The starting design was an 83-residue minibinder that laid a four-stranded sheet and its adjoining loops against the target, a DUF2487 domain-containing protein from Bacillales.

Target sequence: MKWNPQDVEVYLQSKEYVDTAVIPLLPVAFDSEMGQAAAMSEFITLVTGQLERQFKGRILLLPGFSYLKIVEEENTFTNLLDWETQLKSNGFKHIFYLTSDVFWKPFDDRLSGSLIWIPSIPLETMQESMKISVVESQVKQMINLFTREWHEKE

Starting binder sequence: DKVENVRLIFADDVMKEFLFEADGKGYLLVVIDDEGERRFFVYPMLDDGNSFSNVPDEVSEDAGQQVWDEHKDLTEDDAEDDQ

Folding the sequences together gives this model.
């Protein structure tokens, strides 16, 4: 399920089956870090988009959580906690945060959802066929992690 | 320059991921091998001992190639998931 009116209507009729939320964590920066932040956000967006296609009946892919890298870290974390609180109160049994940003690592054990770090691969340096293959390999890794997490909490 | 303690953590037809050490520092190596084109991305472990740099180095063939030459035959069944 994606964040659009059509999929949301289906989700509302099928809440007992769609028990997993996926939140892409999308960094925003300016000046010297702007290119890196954009590349990380593109990579995460492509991976989570393809991951949703693999698990359409079980996951809701939320809009990306965009965050300014210059904002005080605790404030950024507190805003993500508000999302987590809402998701939990709405019956999501599993919450996955996908990031390539090491910024989130100190907050890992302060989230009840699962923070998944994946290495950001510079897709802009690759031919289109290699980009596709790299994204598919990352999705395969995420499928393995999601499957493991789902089994451990069963 | 001496590569030690290599562990495979992911493998498929296109990508392999290794943890390794060199000169007392930890690294993540991502090898992409697609249709005869091979790329090596190295992510140094940060000083906290638990996380890797956001920015890869597309590094010298020396270290990346050594890990690849010695471990390229490892498969998903050989991957370690401890840590």
């Amino acid at each position: 399920m994606k964040w659009n009116p059509q999929d949301v209507e289906v989700y509302l009729q099928s809440k007992e089956y769609v028990d997993t939320a996926v939140i892409p964590l999308l960094p925003v920066a300016f000046d010297s870090e702007m290119g890196q932040a954009a590349a990380m956000s593109e990579f995460i967006t492509l991976v989570t988009g393809q991951l949703e296609r693999q698990f359409k009946g079980r996951i809701l892919l939320l809009p990306g959580f965009s965050y300014l890298k210059i904002v005080e870290e605790e404030n950024t974390f507190t805003n993500l906690l508000d999302w987590e609180t809402q998701l939990k109160s709405n019956g999501f049994k599993h919450i996955f945060y996908l990031t390539s940003d090491v910024f989130w690592k100190p907050f890992d054990d302060r989230l009840s959802g699962s923070l998944i770090w994946i290495p950001s691969i510079p897709l802009e340096t690759m031919q289109e066929s290699m980009k596709i293959s790299v994204v598919e390999s990352q999705v395969k890794q995420m499928i393995n992690l999601f499957t493991r997490e789902w089994h451990e909490k069963e | 320059d001496k590569v030690e303690n290599v562990r495979l953590i992911f493998a498929d037809d296109v990508m392999k991921e290794f943890l390794f050490e060199a000169d007392g520092k930890g690294y993540l190596l991502v090898v992409i091998d697609d249709e005869g084109e091979r790329r090596f991305f190295v992510y140094p472990m940060l000083d906290d001992g638990n996380s890797f740099s956001n920015v890869p180095d597309e590094v010298s063939e020396d270290a990346g190639q050594q890990v690849w030459d010695e471990h390229k035959d490892l498969t998903e069944d050989d991957a370690e998931d401890d840590q």

At the centre, binder Leu28, Val30, Phe41, Tyr43 and Phe52 covered the target stretch from Trp117 to Met126, while binder Arg39 hydrogen-bonded to Thr125. Binder Phe10, Asp12, Val14, Met15, Glu17, Ile32, Asp34 and Glu37 lined the target's helical surface from Met130 to Gln141. A binder loop carrying Asn54 reached target Met40, Asp101 and Val102.

Every structure and outcome here came from computation rather than experiment. Each step mutated the working design, the best sequence so far, and was compared with it.

## Step 1

When D12A/V30Y/F52M/P56R was assessed, the binder was predicted to fall far short of the working design. It could not be placed reliably on the target, so its new contacts were unknown. Binder Asp12 had hydrogen-bonded to target Ser137, Val30 had rested on Pro119, and Phe52 on Trp117. Crowding by the larger Tyr30 was one possible cause among several.

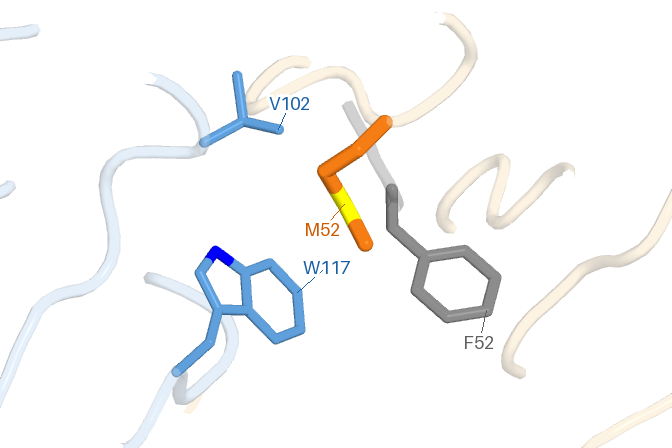
F52M, with the variant laid onto the earlier pose, showing the old side chain in gray, the new in orange, and target Val102 and Trp117 in blue. Only one of the repeated predictions is pictured each time, with dashes for its possible hydrogen bonds; the description keeps to bonds found in a majority of the models.

## Step 2

With F10Y/R39K/E76S/D81N, the binder was expected to bind about as before, and the working design was retained. Binder Lys39 gave up arginine's hydrogen bonds to target Thr125 but lay against Met126 and Met130, where its long aliphatic stem may have compensated. Binder Tyr10 kept the contact with target Gln141 and lost Lys140.

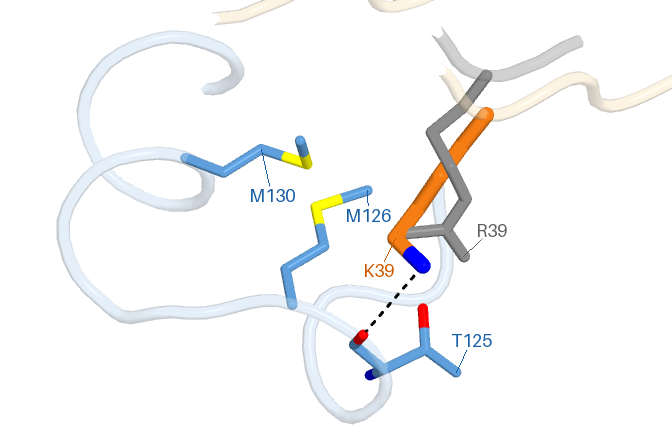
R39K beside target Thr125, Met126 and Met130.

## Step 3

The K16R/D34L/V59A/D62A variant was predicted to bind more strongly and became the working design, with all four mutations carried forward. Of these positions, only 34 touched the target: aspartate's hydrogen bond to target Ser133 gave way to leucine packing against Met130. A nonpolar neighbour plausibly suited that methionine, although D34L was not tested alone. Elsewhere, binder Val14 gained contact with target Val134 and Ser137, while binder Arg39 left Met130.

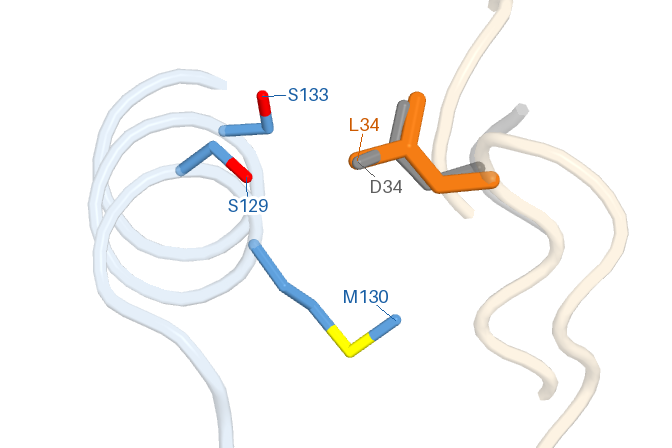
D34L beside target Ser129, Met130 and Ser133.

## Step 4

On assessment, F10I/E17L/E37V/S51Y greatly underperformed the working design in the prediction. Binder Tyr51 reached target Val102 and Trp117 as well as Lys105, but binder Leu17 could not replace glutamate's hydrogen bond to target Gln141. Binder Ile10 and Val37 kept their predecessors' partners. The added aromatic packing apparently did not offset the combined costs.

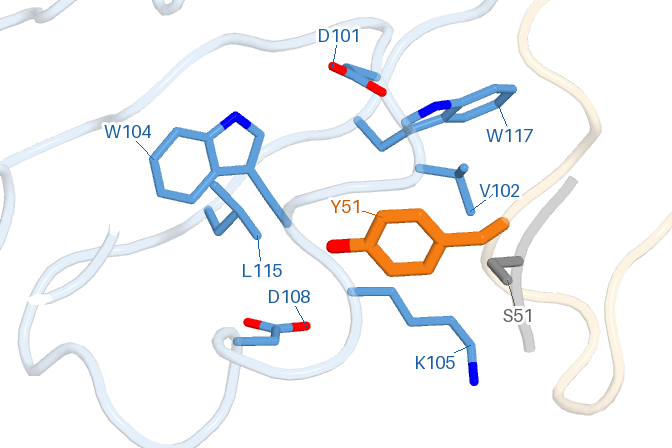
S51Y among target residues including Val102, Lys105 and Trp117.

## Step 5

Carrying F10Y/E17V/E35V/D81G, the binder was expected to bind less readily. Binder Tyr10 still met target Gln141, but Val17 lost the hydrogen bond to it. Since F10Y had been tolerated in step 2, and binder positions 35 and 81 had only grazed the target, that lost bond was a reasonable suspect.

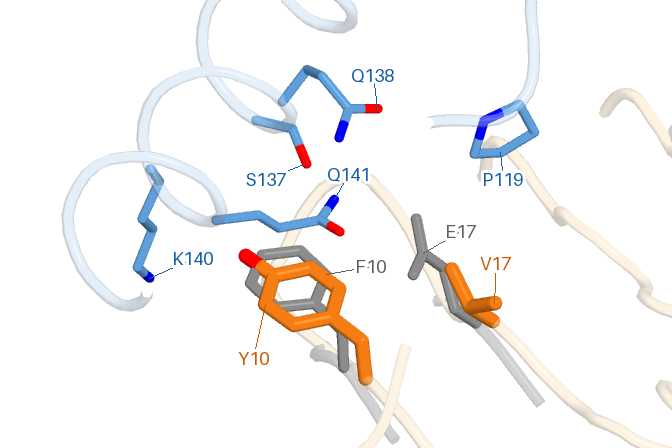
F10Y/E17V near target Ser137, Gln138, Lys140 and Gln141.

## Step 6

The F10L/Y43F/F52M/D81E variant showed much weaker computed binding. Without tyrosine's hydroxyl, binder Phe43 stayed on target Pro119 but no longer bonded to the Ser120 backbone. Binder Leu10 and Met52 kept their partners while giving up aromatic surface, and the unchanged binder Glu17 lost its bond to target Gln141. Any of these changes could have contributed.

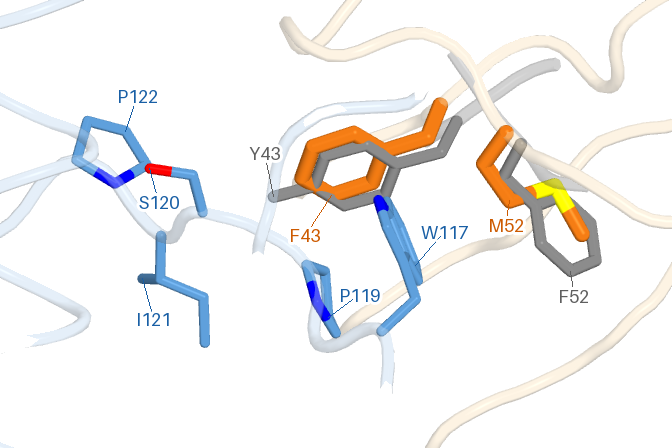
Y43F/F52M beside target Trp117, Pro119 and Ser120.

## Step 7

When E17Q/I32M/E35Q/F52W was assessed, predicted performance fell far below that of the working design. Binder Gln17 preserved the bond to target Gln141, and Trp52 remained against Trp117. Binder Met32 traded target Met130 for Ile121 and Met126, while binder Phe41 lost Ile121 and Glu37 lost Met130. The longer methionine may have disturbed its neighbours, but the bulkier tryptophan could not be excluded.

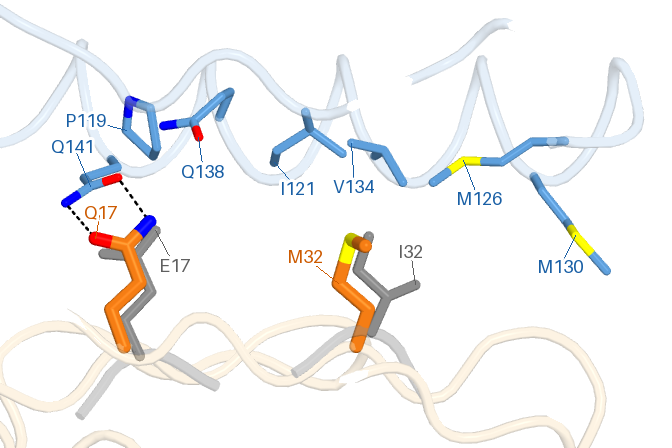
I32M/E17Q with target Ile121, Met126, Met130, Val134 and Gln141.

## Step 8

With D12E/F41V/Y43V/F52W, the binder was modelled as binding less readily. Binder Glu12 added a salt bridge to target Lys140. However, binder Val41 only brushed target Pro122, where phenylalanine had also covered Ile121 and Met126, and Val43 made no lasting contact. Valine seemed too short to span the gap those rings had filled.

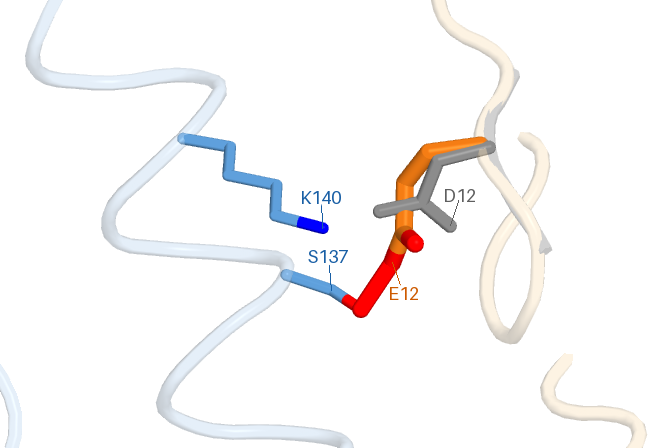
D12E beside target Ser137 and Lys140.

## Step 9

The L34R/E35D/Y43F/N54Q variant was predicted to bind more weakly than the working design. Binder Arg34 stayed against target Met130 and bonded to Ser133. Binder Phe43 again lacked the bond to the target's Ser120 backbone, and Gln54 lost the one to the Val102 backbone while gaining one to Gln36. Backbone groups have little freedom to adjust, so such bonds probably depended on exact side-chain reach.

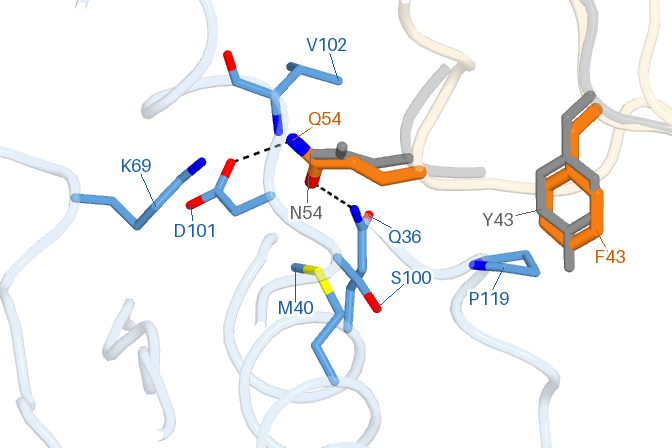
N54Q/Y43F with target Gln36, Met40, Asp101, Val102 and Pro119.

## Step 10

Assessment of V14I/M15E/L28I/D81E put its predicted performance far behind the working design. Binder Glu15 formed hydrogen bonds to target Ser137 and Gln138, but binder Ile28 only skimmed Trp117, where leucine had covered both Trp117 and Pro119. Branching closer to the backbone may have spoiled that fit. Binder Asn54 also lost its bonds to target Asp101 and Val102.

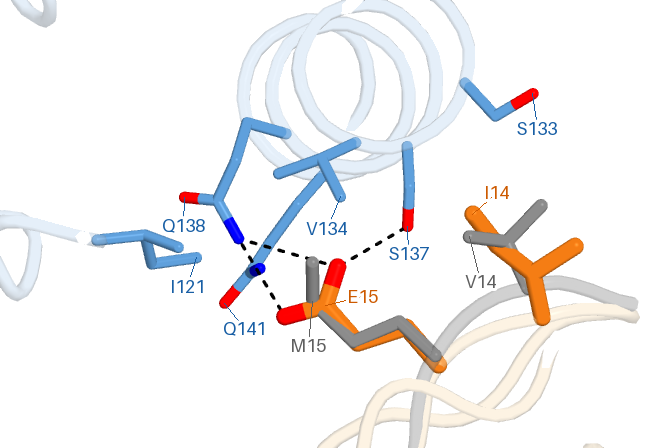
M15E/V14I near target Ser133, Val134, Ser137 and Gln138.

## Step 11

Bearing E17V/R39K/Y43E, the binder was expected to bind far less readily. No dependable arrangement of the complex emerged. The replaced residues had hydrogen-bonded to target Gln141, Thr125 and Ser120, respectively, and a charged glutamate was probably a poor substitute for a ring lying on target Pro119.

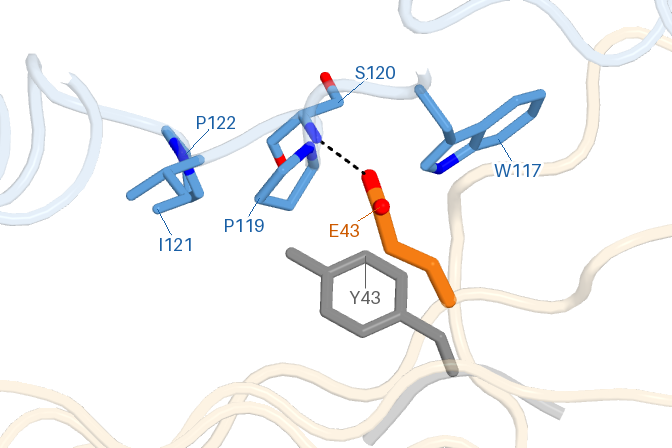
Y43E beside target Pro119, Ser120 and Pro122.

## Step 12

The D12R/E37Q/Y43H/V55T variant had much weaker predicted binding. Binder His43 and Thr55 preserved the earlier contacts, while Gln37 loosened against target Met130. Binder Arg12 put a positive charge next to target Lys140, and nearby binder Val14 lost Val134 and Ser137. Repulsion was plausible, though the contacts did not clearly explain so large a drop.

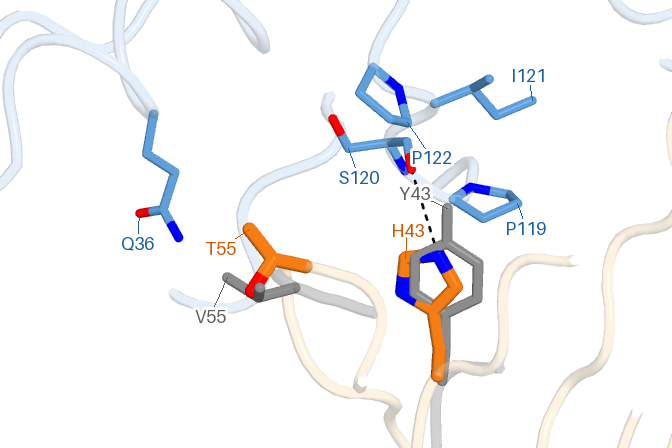
Y43H/V55T with target Gln36, Pro119 and Ser120.

## Step 13

When E17S/E35G/F52S/N54M was assessed, the binder was predicted to underperform the working design. Binder Ser17 scarcely reached target Gln141, and Ser52 exchanged ring packing for a backbone hydrogen bond to Trp117. Binder Met54 lay against target Met40, Ser100 and Ser120, without asparagine's bonds to Asp101 and Val102. The new contacts seemed an inadequate replacement for the old.

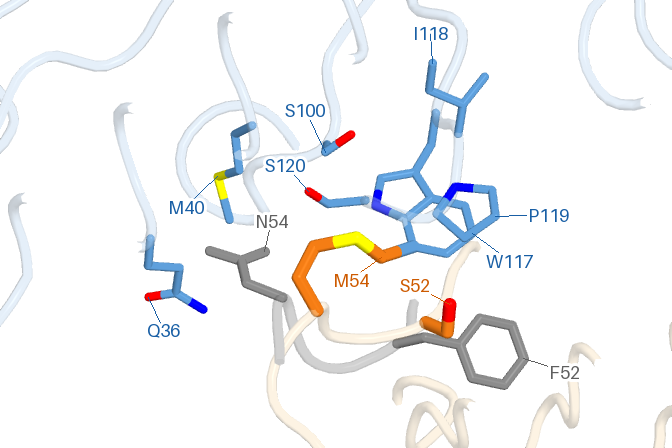
N54M/F52S near target Met40, Ser100, Trp117 and Ser120.

## Step 14

With D12N/E17Y/Y43R/N54A, the binder was computed to bind far less readily. Its placement was too uncertain for contacts to be read. Every replaced residue had supplied hydrogen bonding, so the mutations may have weakened several parts of the interface at once.

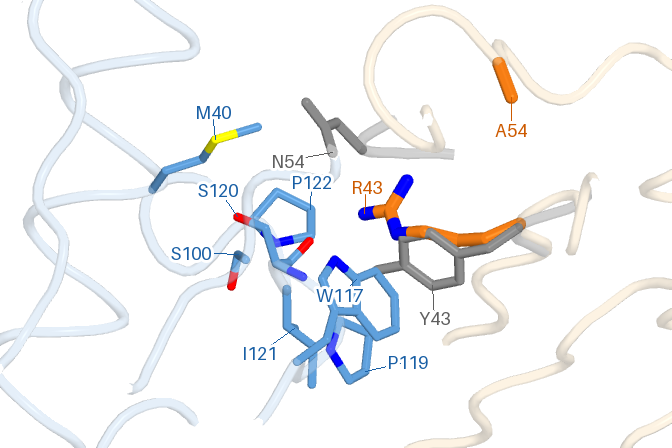
N54A/Y43R, with the variant laid onto the earlier pose, near target Met40, Ser100, Pro119 and Ser120.

## Step 15

The E35Q/R39V/E76A variant was expected to show weaker binding. Binder positions 35 and 76 remained marginal or out of contact, whereas Val39 lost the hydrogen bonds to target Thr125. Unlike lysine in step 2, valine offered no packing in exchange, which suggested that this position needed a long side chain.

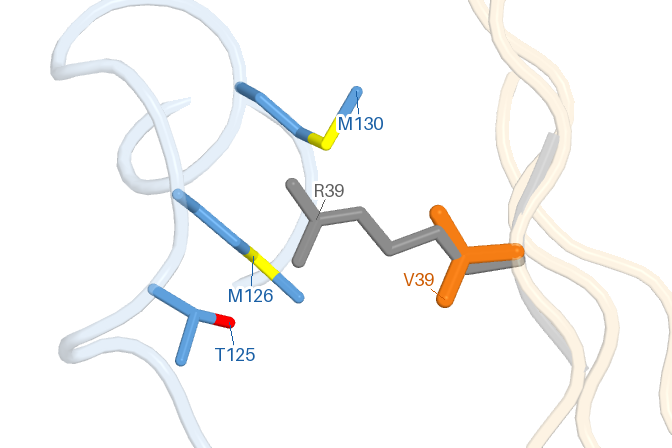
R39V beside target Thr125, Met126 and Met130.

## Step 16

Assessed together, M15N/E37D/F52S/E76G left the binder far below the working design in predicted performance. Binder Asn15 replaced methionine's packing against target Ser137 with a hydrogen bond, and neighbouring Val14 lost target Val134 and Ser137. Binder Ser52 no longer met target Trp117. Reduced nonpolar coverage at both sites was a likely explanation.

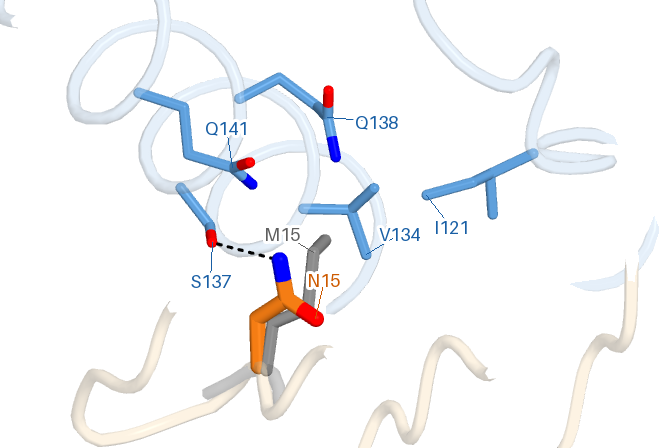
M15N near target Val134, Ser137 and Gln138.

## Step 17

With E17Q/N50E/V55A, the binder was predicted to bind more readily, and all three mutations entered the working design. Binder Asn50 had hardly reached target Lys105, whereas Glu50 lay against it and formed a salt bridge. Binder Gln17 kept the bond to target Gln141, Ala55 largely withdrew from Gln36, and Val30 gained Ile121. The new charge pair was a plausible source of the gain, but no variant isolated it.

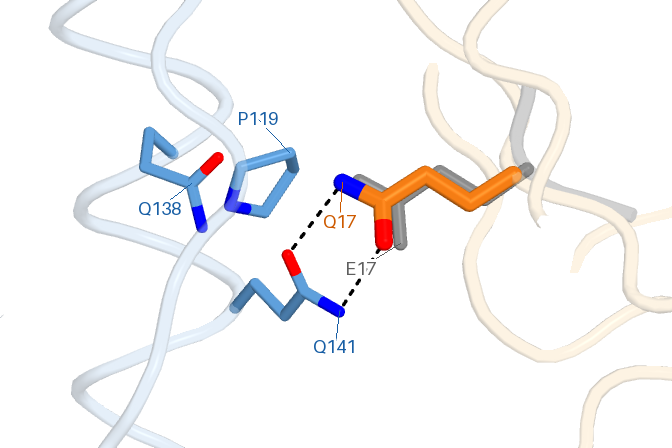
E17Q with target Pro119, Gln138 and Gln141.

## The resulting design

The best design overall came from step 17 and combined K16R/D34L/V59A/D62A with E17Q/N50E/V55A. Its predicted binding was far better than that of the starting design, and its interface was modelled with confidence.

Final binder sequence: DKVENVRLIFADDVMRQFLFEADGKGYLLVVIDLEGERRFFVYPMLDDGESFSNAPDEASEAAGQQVWDEHKDLTEDDAEDDQ

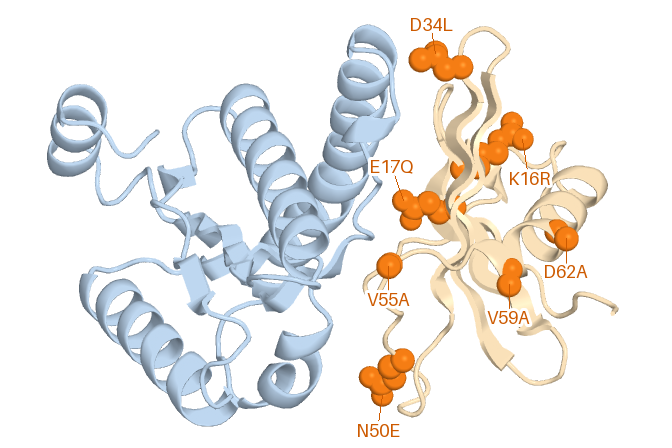
The final complex, with the target in pale blue, the binder in pale orange and side chains that differ from the start as orange spheres.

The predictions favored a nonpolar centre, with binder Leu28 and Phe52 on target Trp117, Val30 and Tyr43 on Pro119, and Phe41 across Ile121, Pro122 and Met126. Along the target helix, they favored binder Ile32 and Leu34 against Met130, and Val14 and Met15 near Ser133 and Ser137.

Around that centre, they favored polar groups with suitable reach: binder Tyr43 to the target's Ser120 backbone, Asn54 to Asp101 and Val102, glutamate or glutamine at 17 to Gln141, and arginine or lysine at 39 near Thr125 and Met126. Acidic binder residues met the target's basic ones in the final model, with Glu50 at Lys105, Asp12 and Asp13 at Lys140, and Asp81 at Arg148.

Because mutations came in groups, these preferences remained inferences. Still, every variant that replaced binder Asp12, Tyr43, Phe52 or Asn54 fared worse. The predictions also argued against shrinking the central rings, placing a nonpolar residue at binder position 17 or a short one at 39, and giving up established packing for a new hydrogen bond.